The target is a PIN domain-containing protein from Geminicoccus, possibly a single domain of it.

Target sequence: MIGVDTNILVYAARRADDPRHFRAAAIIEILLTEQRLFLPLQTLAELHHVLRRKAGMAPQELAGRIGTYLELATVEPYRPDDLARAMEAVARHRLSLWDALIWAVCDRMGVPVLLSEDLQDGRTLGRVMFVDPFGDRMVRFLTI

Starting nanobody binder, numbered sequentially along the chain: EVQLVESGGGLVQAGGSLRLSCVASGIDLEEHLMAWYRQPPGNERDWVATIIGERLTYADSVKGRFTVSRDNAKNTLYLQMNSLEPEDTATYYCWDFNDDIWGQGTLVTVSS

In silico complex, binder last:
Amino acid sequence: MIGVDTNILVYAARRADDPRHFRAAAIIEILLTEQRLFLPLQTLAELHHVLRRKAGMAPQELAGRIGTYLELATVEPYRPDDLARAMEAVARHRLSLWDALIWAVCDRMGVPVLLSEDLQDGRTLGRVMFVDPFGDRMVRFLTI
Amino acid sequence: EVQLVESGGGLVQAGGSLRLSCVASGIDLEEHLMAWYRQPPGNERDWVATIIGERLTYADSVKGRFTVSRDNAKNTLYLQMNSLEPEDTATYYCWDFNDDIWGQGTLVTVSS
């Protein structure tokens, strides 16, 4: 299982001249096809907000796209204990609360890798390694 | 320096076949995630196929008609295109995921 943050889902959903679209889309397609995509529920709510407000995507198209993730990915909501662990992580490790929540859910669920552009590539917190999806180590996690 | 050079494009009648080549230098293709994309005239680039290790994945629109293969000795990626349709008309690009490098593309035109 590999977890992803919201920005990767946004890049994959939006066709733009940004080279991050193609790499993000390839990663998501592989992980979905192999049934290895893990999503903290928070990322899907954030995806809806970003695509609705920033990209102007129609509500019906958004519901279809998010429904596909709910069906095919492993999705987990955060719990009160995740928030407590996230607040401790914020105090010890210069993380935003929202990144720490995503991390805490991944750590509780035994997800060994979290893809994030904004976290330190190769750093491990608890049992979760942060991996930059646009960095050199990403391909190692896509091979068998 | 990483370079990807596509070739084998051209004009072909509907129902025909073509084989595209992508010759790589500066990398070992076997170690990289490689993909074929295509850009129809006036449109955005669309995914065609991906190869990573021994795993192959195809877009629904080409599945059963297109085949990707790799010759490691020649460091060359191939796209065998069969049963070509006018909708397959596009510039075809080879893409190296690991380095985020594209070739210059090769034009395929399918006439009715």
């Amino acid at each position: 299982m590999i977890g992803v943050d919201t920005n990767i889902l946004v890049y994959a959903a939006r066709r733009a001249d940004d080279p991050r679209h193609f790499r993000a889309a390839a990663i998501i397609e592989i992980l979905l096809t192999e049934q290895r995509l893990f999503l903290p529920l928070q990322t899907l709510a954030e995806l809806h907000h970003v695509l609705r407000r920033k990209a102007g995507m129609a509500p019906q198209e958004l519901a279809g796209r998010i429904g596909t993730y709910l069906e095919l990915a492993t999705v987990e909501p955060y719990r009160p204990d995740d928030l407590a662990r996230a607040m401790e992580a914020v105090a010890r490790h210069r993380l935003s609360l929202w990144d720490a929540l995503i991390w805490a859910v991944c750590d509780r669920m035994g997800v060994p890798v979290l893809l994030s552009e904004d976290l330190q590539d190769g750093r491990t917190l608890g049992r979760v390694m942060f991996v930059d999806p646009f960095g050199d180590r990403m391909v190692r996690f896509l091979t068998i | 320096e990483v370079q990807l050079v596509e070739s084998g494009g051209g004009l072909v009648q509907a129902g025909g076949s073509l084989r595209l080549s992508c010759v790589a230098s500066g990398i070992d293709l076997e170690e990289h995630l490689m993909a074929w994309y295509r850009q129809p005239p006036g449109n955005e680039r669309d995914w065609v196929a991906t190869i990573i290790g021994e795993r192959l994945t195809y877009a629904d629109s080409v599945k059963g008609r297109f085949t990707v293969s790799r010759d490691n000795a020649k460091n060359t990626l191939y796209l065998q295109m069969n049963s070509l349709e006018p909708e397959d008309t596009a510039t075809y690009y080879c893409w190296d995921f690991n380095d985020d490098i594209w070739g210059q593309g090769t034009l395929v035109t399918v006439s009715s």

All structures and binding changes here are predicted by computation, and none is measured.

## Design 1: position 57

Does swapping the binder's threonine 57 to leucine, in CDR2, cost any predicted binding? No, it gains a great deal, and this design becomes the reference for later swaps. Thr57 has no steady contact, whereas leucine lies against the target's Ile30, Thr33 and Glu34. The longer, nonpolar side chain probably helps by covering this stretch of helix.

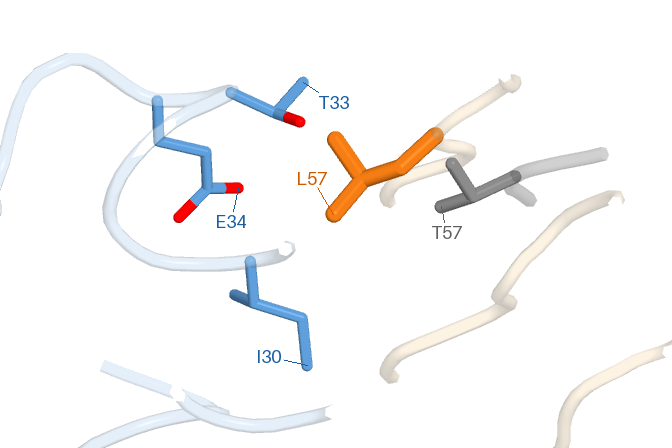
Threonine 57 to leucine, with the old side chain gray, the new one orange and the target's Ile30, Thr33 and Glu34 blue. Dashes in these pictures mark polar contacts in a single prediction; only those that persist from model to model count as bonds in the text.

## Design 2: positions 33 and 97

How do leucine 33 to lysine in CDR1 and phenylalanine 97 to leucine in CDR3 affect predicted affinity? They are strongly detrimental, leaving no reliable bound structure, and both are dropped. In the reference, Leu33 touches the target's Ile30, Val139 and Leu142, while Phe97 spans Arg23, Ala26, Ile27, Val139 and Leu142. Either a charge on this largely nonpolar surface or the missing ring could be responsible.

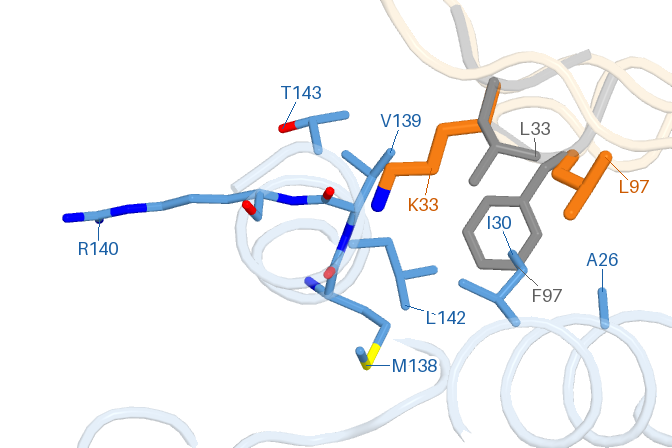
Leucine 33 to lysine and phenylalanine 97 to leucine, overlaid on the earlier pose near target Ala26, Ile30, Val139 and Leu142.

## Design 3: positions 50 and 97

Is predicted binding lower or higher after threonine 50 to isoleucine in CDR2 and phenylalanine 97 to tryptophan? Higher, and the pair enters the reference. Ile50 rests on the target's Ile30, which threonine only grazes. Trp97 gives up target Ala26 and Leu142 but reaches Met138 and hydrogen-bonds to the Arg23 backbone. Both swaps add nonpolar bulk, which plausibly suits this surface, though their contributions cannot be separated.

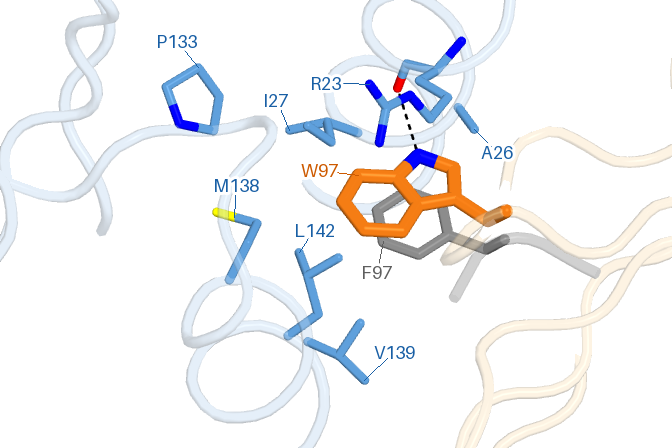
Phenylalanine 97 to tryptophan, beside target Arg23, Ile27, Met138 and Val139.

## Design 4: positions 57 and 97

Is a design with leucine 57 to threonine and tryptophan 97 to phenylalanine predicted to outperform the reference? No, it falls far short, so Leu57 and Trp97 stay. Thr57 keeps the target's Thr33 but loses Ile30, and Phe97 trades Met138 for Ala26 and Leu142. Design 1 suggests that removing the leucine accounts for at least part of the drop.

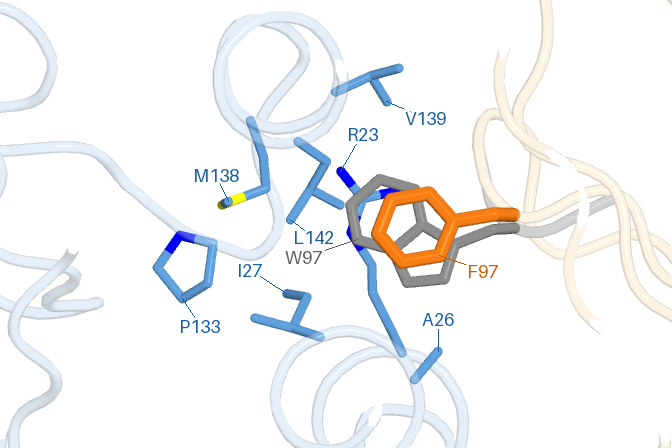
Tryptophan 97 to phenylalanine, near target Arg23, Ala26, Met138 and Leu142.

## Design 5: positions 50 and 97

Do isoleucine 50 to alanine and tryptophan 97 to aspartate cost any predicted binding? Yes, a great deal: the complex cannot be modelled with confidence, and neither swap is kept. Alanine may be too short to cover the target's Ile30. Aspartate might seem a partner for target Arg23, but it replaces a ring that also lies on the nonpolar Ile27, Met138 and Val139. Either change could do the damage.

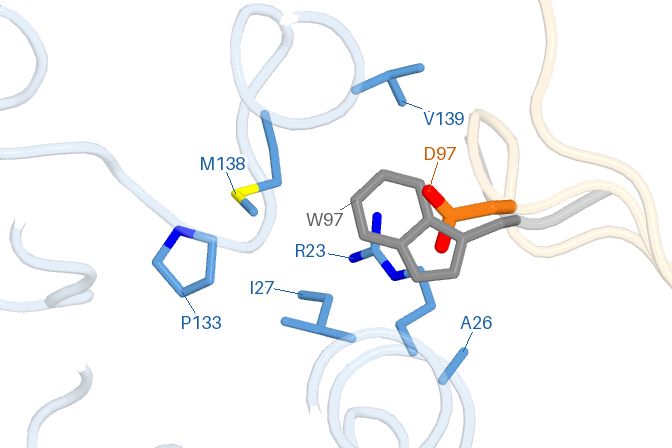
Tryptophan 97 to aspartate, superimposed on the earlier pose beside target Arg23, Ile27, Met138 and Val139.

## Design 6: position 100

Is aspartate 100 to asparagine, in CDR3, enhancing, neutral or detrimental for predicted affinity? Neutral, so the reference stands. Both side chains lie against the target's Arg23, and asparagine adds a hydrogen bond to the backbone of Pro19. Either the negative charge matters little, or the new bond offsets its loss.

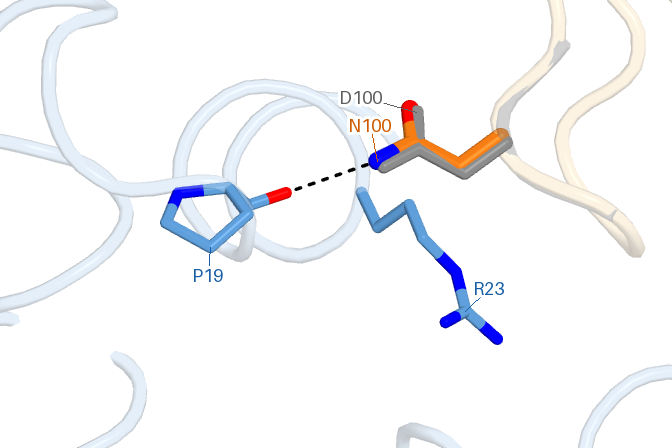
Aspartate 100 to asparagine, with target Pro19 and Arg23.

## Design 7: positions 53 and 100

Does predicted binding fall or rise after glycine 53 to arginine in CDR2 and aspartate 100 to isoleucine? It falls, and both swaps are discarded. Arg53 leans on the target's Thr143, and Ile100 touches Pro19 as well as Arg23. Meanwhile the binder's Trp95 loses target Ala26 and its Ile50 gains it. These contacts offer no clear explanation.

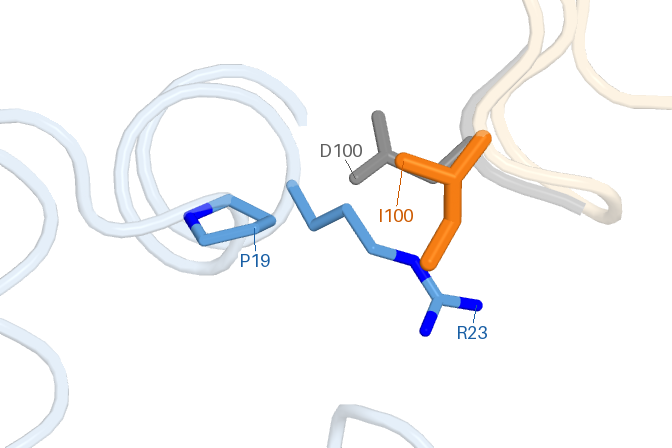
Aspartate 100 to isoleucine, next to target Pro19 and Arg23.

## Design 8: positions 52 and 97

Do isoleucine 52 to arginine in CDR2 and tryptophan 97 to phenylalanine beat the reference in predicted binding? No, this design underperforms and is set aside. Arg52 hydrogen-bonds to the target backbone at Val139 and Leu142 and touches Ile144, but gives up isoleucine's contacts with Ile30 and Thr143. The binder's Arg55 also loses its salt bridge to target Glu34. Lost nonpolar packing may outweigh the new bonds, although the smaller ring at 97 could also contribute.

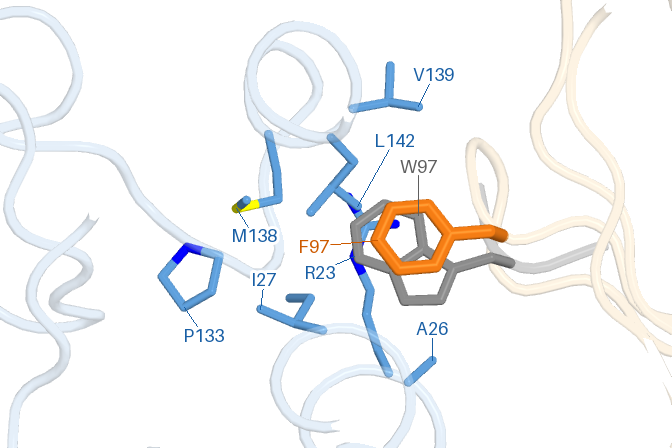
Tryptophan 97 to phenylalanine, among target Arg23, Ile27, Met138 and Val139.

## Design 9: position 57

Does leucine 57 to lysine carry a cost in predicted binding? Yes, binding weakens, and leucine remains. Lysine still touches the target's Ile30, and it adds a hydrogen bond to Thr33 and a salt bridge to Glu34. Such bonds must repay the cost of pulling polar groups out of water, and here leucine's nonpolar fit appears to be worth more.

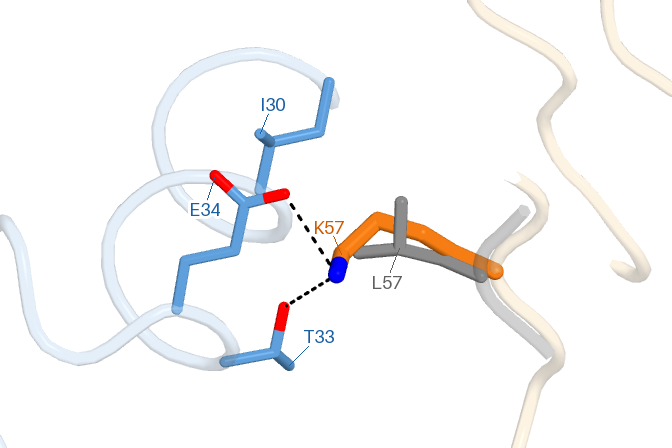
Leucine 57 to lysine, facing target Ile30, Thr33 and Glu34.

## Design 10: positions 57 and 97

What do leucine 57 to threonine and tryptophan 97 to tyrosine do to predicted affinity? They are detrimental, and the reference is unchanged. Thr57 again loses the target's Ile30, while Tyr97 loses Met138 but hydrogen-bonds to the backbone of Pro133. The drop is smaller than in design 4, which differs only in having phenylalanine at 97, so the hydroxyl may recover some binding.

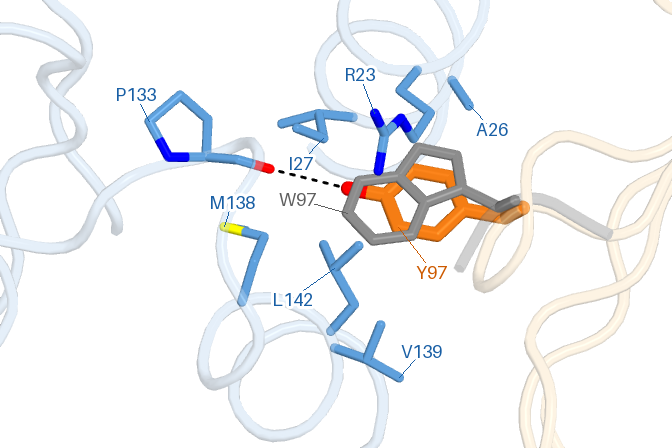
Tryptophan 97 to tyrosine, near target Arg23, Pro133 and Met138.

## Design 11: position 52

Is predicted binding lower or higher after isoleucine 52 to asparagine? Much lower, so the swap is dropped. Isoleucine sits against the target's Ile30 and Thr143, whereas asparagine only brushes Leu142 and Thr143. As with arginine, a polar side chain here loses Ile30, which suggests that the site needs a hydrophobic one.

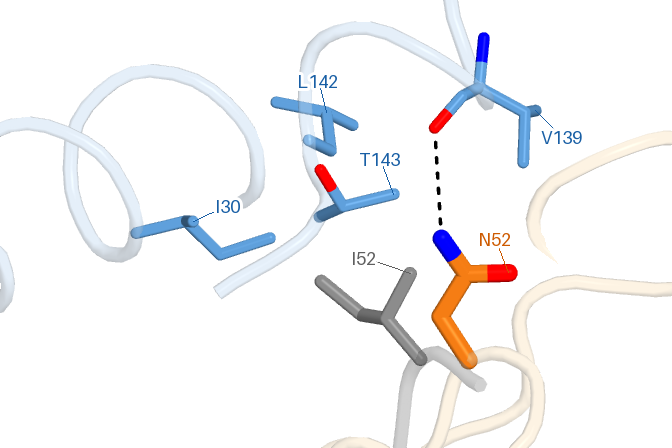
Isoleucine 52 to asparagine, with target Ile30, Leu142 and Thr143.

## Design 12: position 53

Is glycine 53 to arginine, on its own, predicted to outperform the reference? No, the two are on par, and glycine stays. Arginine turns a glancing contact with the target's Thr143 into a fuller one, without evident benefit. The loss in design 7 therefore probably comes from Ile100, alone or in combination with Arg53.

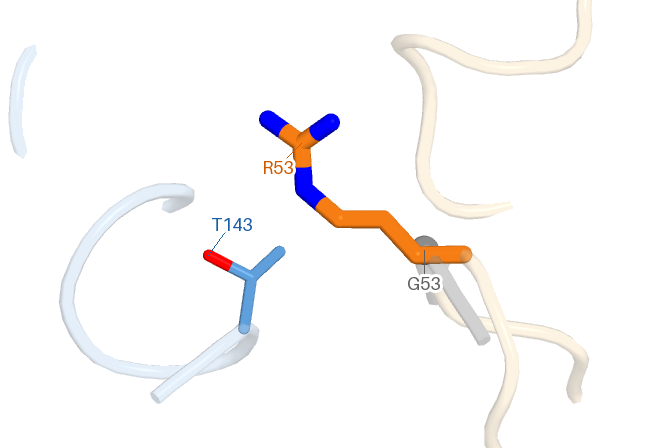
Glycine 53 to arginine, beside target Thr143.

## Design 13: position 98

Does asparagine 98 to tyrosine, in CDR3, cost any predicted binding? Yes, a large amount, and asparagine is retained. Both residues make only faint contact with the target's Arg23 and Val139, and the neighboring Trp97 actually gains target Pro133. The contacts do not explain the loss. Asparagine may help shape the binder's loop, but that is a guess.

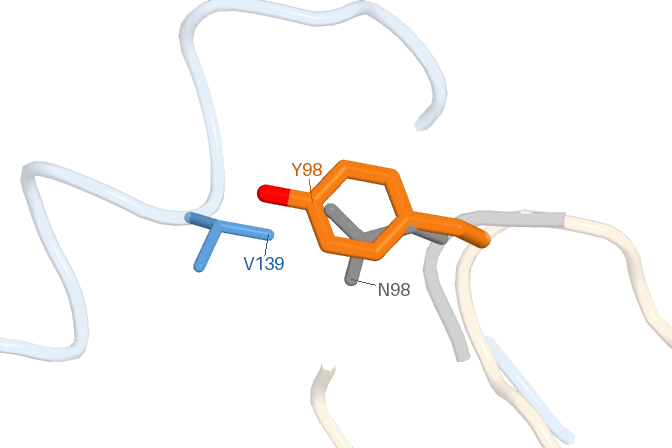
Asparagine 98 to tyrosine, near target Val139.

## Design 14: position 52

Is isoleucine 52 to valine enhancing, neutral or detrimental for predicted affinity? Enhancing, and this design becomes the reference. Valine keeps the target's Ile30 and Thr143 and adds Leu142. It is one carbon smaller but still branched and hydrophobic, so it may settle more snugly while preserving the packing that arginine and asparagine lose.

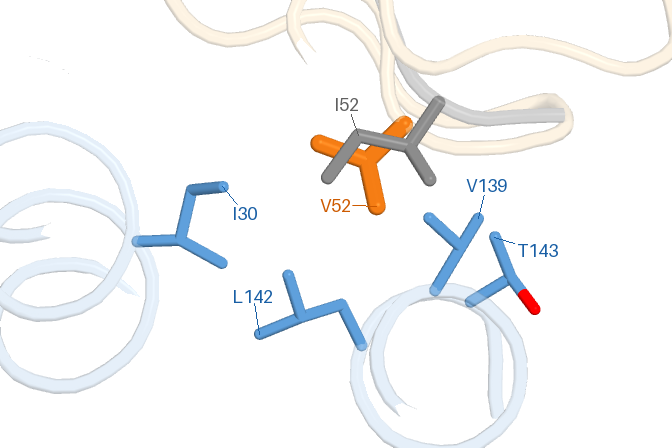
Isoleucine 52 to valine, among target Ile30, Leu142 and Thr143.

## Design 15: position 55

Does predicted binding go down or up after arginine 55 to valine in CDR2? Neither; it is essentially the same, and arginine stays. Arg55 forms a salt bridge with the target's Glu34 and hydrogen bonds to the backbone of Leu142, Thr143 and Ile144. Valine hardly reaches the target, and the binder's Val52 loses Ile30 and Leu142 too. Relief from repulsion between Arg55 and target Arg36 may compensate, as may a new contact between the binder's Leu57 and target Glu29.

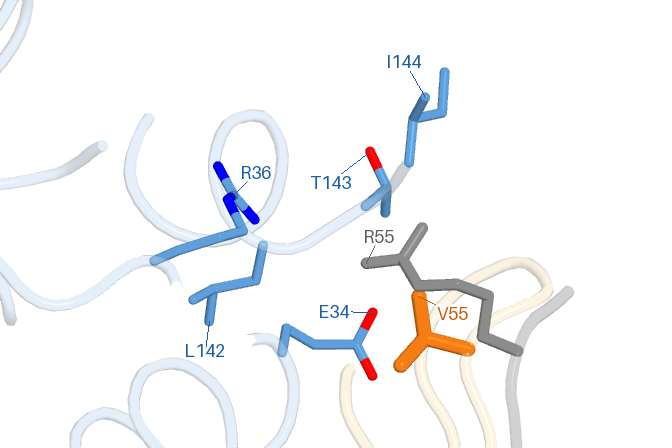
Arginine 55 to valine, with target Glu34, Arg36, Leu142, Thr143 and Ile144.

## Design 16: position 100

With Val52 in place, is aspartate 100 to asparagine predicted to outperform the reference? No, it performs about equally, so aspartate remains. Asparagine again keeps the target's Arg23 and hydrogen-bonds to the Pro19 backbone. Either small polar residue seems to serve here.

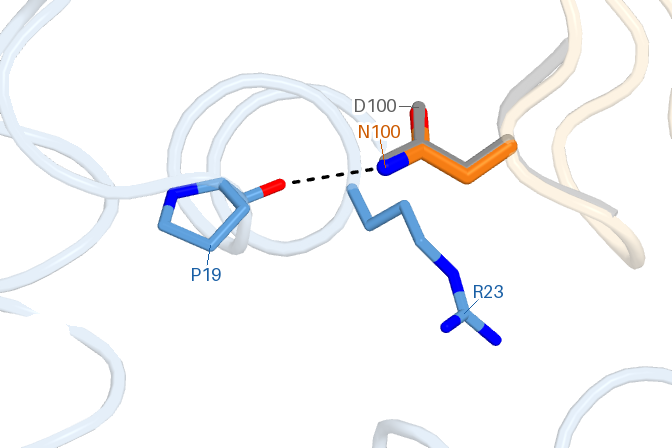
Aspartate 100 to asparagine in the Val52 design, beside target Pro19 and Arg23.

## Design 17: positions 95 and 98

Do tryptophan 95 to phenylalanine and asparagine 98 to aspartate, both in CDR3, cost any predicted binding? Yes, heavily: no dependable pose emerges, and neither is kept. Trp95 covers the target's Phe22, Arg23 and Ala26, which a smaller ring may do less well. However, design 13 shows that position 98 is sensitive despite its slight contacts, so either swap could be the cause.

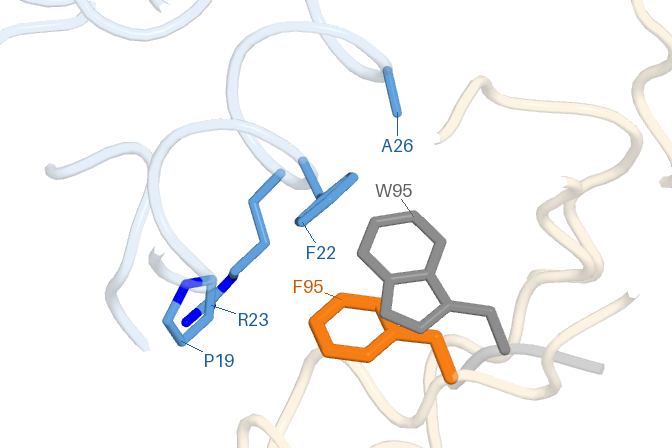
Tryptophan 95 to phenylalanine, near target Phe22, Arg23 and Ala26.

## What the predictions favor

The best overall is design 14, which has a confidently modelled interface and far better predicted binding than the start. It carries threonine 50 to isoleucine, isoleucine 52 to valine, threonine 57 to leucine and phenylalanine 97 to tryptophan.

Final sequence: EVQLVESGGGLVQAGGSLRLSCVASGIDLEEHLMAWYRQPPGNERDWVAIIVGERLLYADSVKGRFTVSRDNAKNTLYLQMNSLEPEDTATYYCWDWNDDIWGQGTLVTVSS

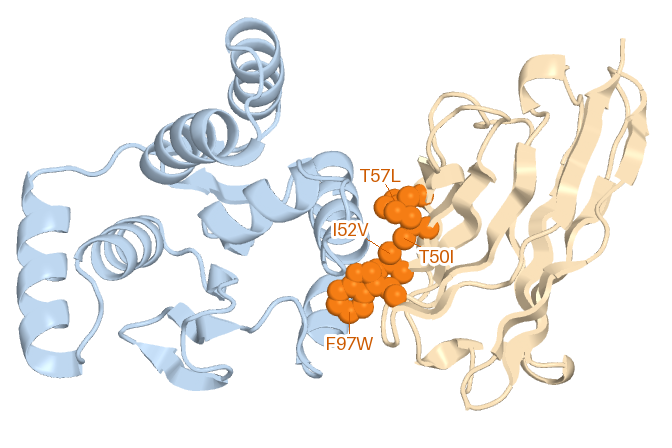
The final complex, with the target pale blue, the binder pale orange and side chains that differ from the start as orange spheres.

The predictions favor covering the target's Ile30 with nonpolar side chains from CDR2. The clearest evidence is for leucine at binder position 57, which also reaches target Thr33, and valine at 52, which also reaches Leu142 and Thr143. Isoleucine at 50 joins them, although its benefit is never isolated.

In CDR3, they favor large aromatic rings: Trp97 against the target's Arg23, Ile27, Met138 and Val139, and Trp95 against Phe22, Arg23 and Ala26. Both are only ever changed alongside another swap. The binder's framework completes the interface, with Tyr37, Arg45 and Trp102 on target Phe22, Glu44 paired with Arg15 and Trp47 on Glu29, all untested.

There is some freedom at binder positions 53, 55 and 100, where arginine, valine and asparagine respectively are tolerated. The predictions argue against polar or charged residues at 52 and 57 and against replacing Asn98, and less directly against lysine at 33, isoleucine at 100 and nonaromatic residues at 97. Across these designs, a close nonpolar fit does more for predicted binding than extra hydrogen bonds or salt bridges.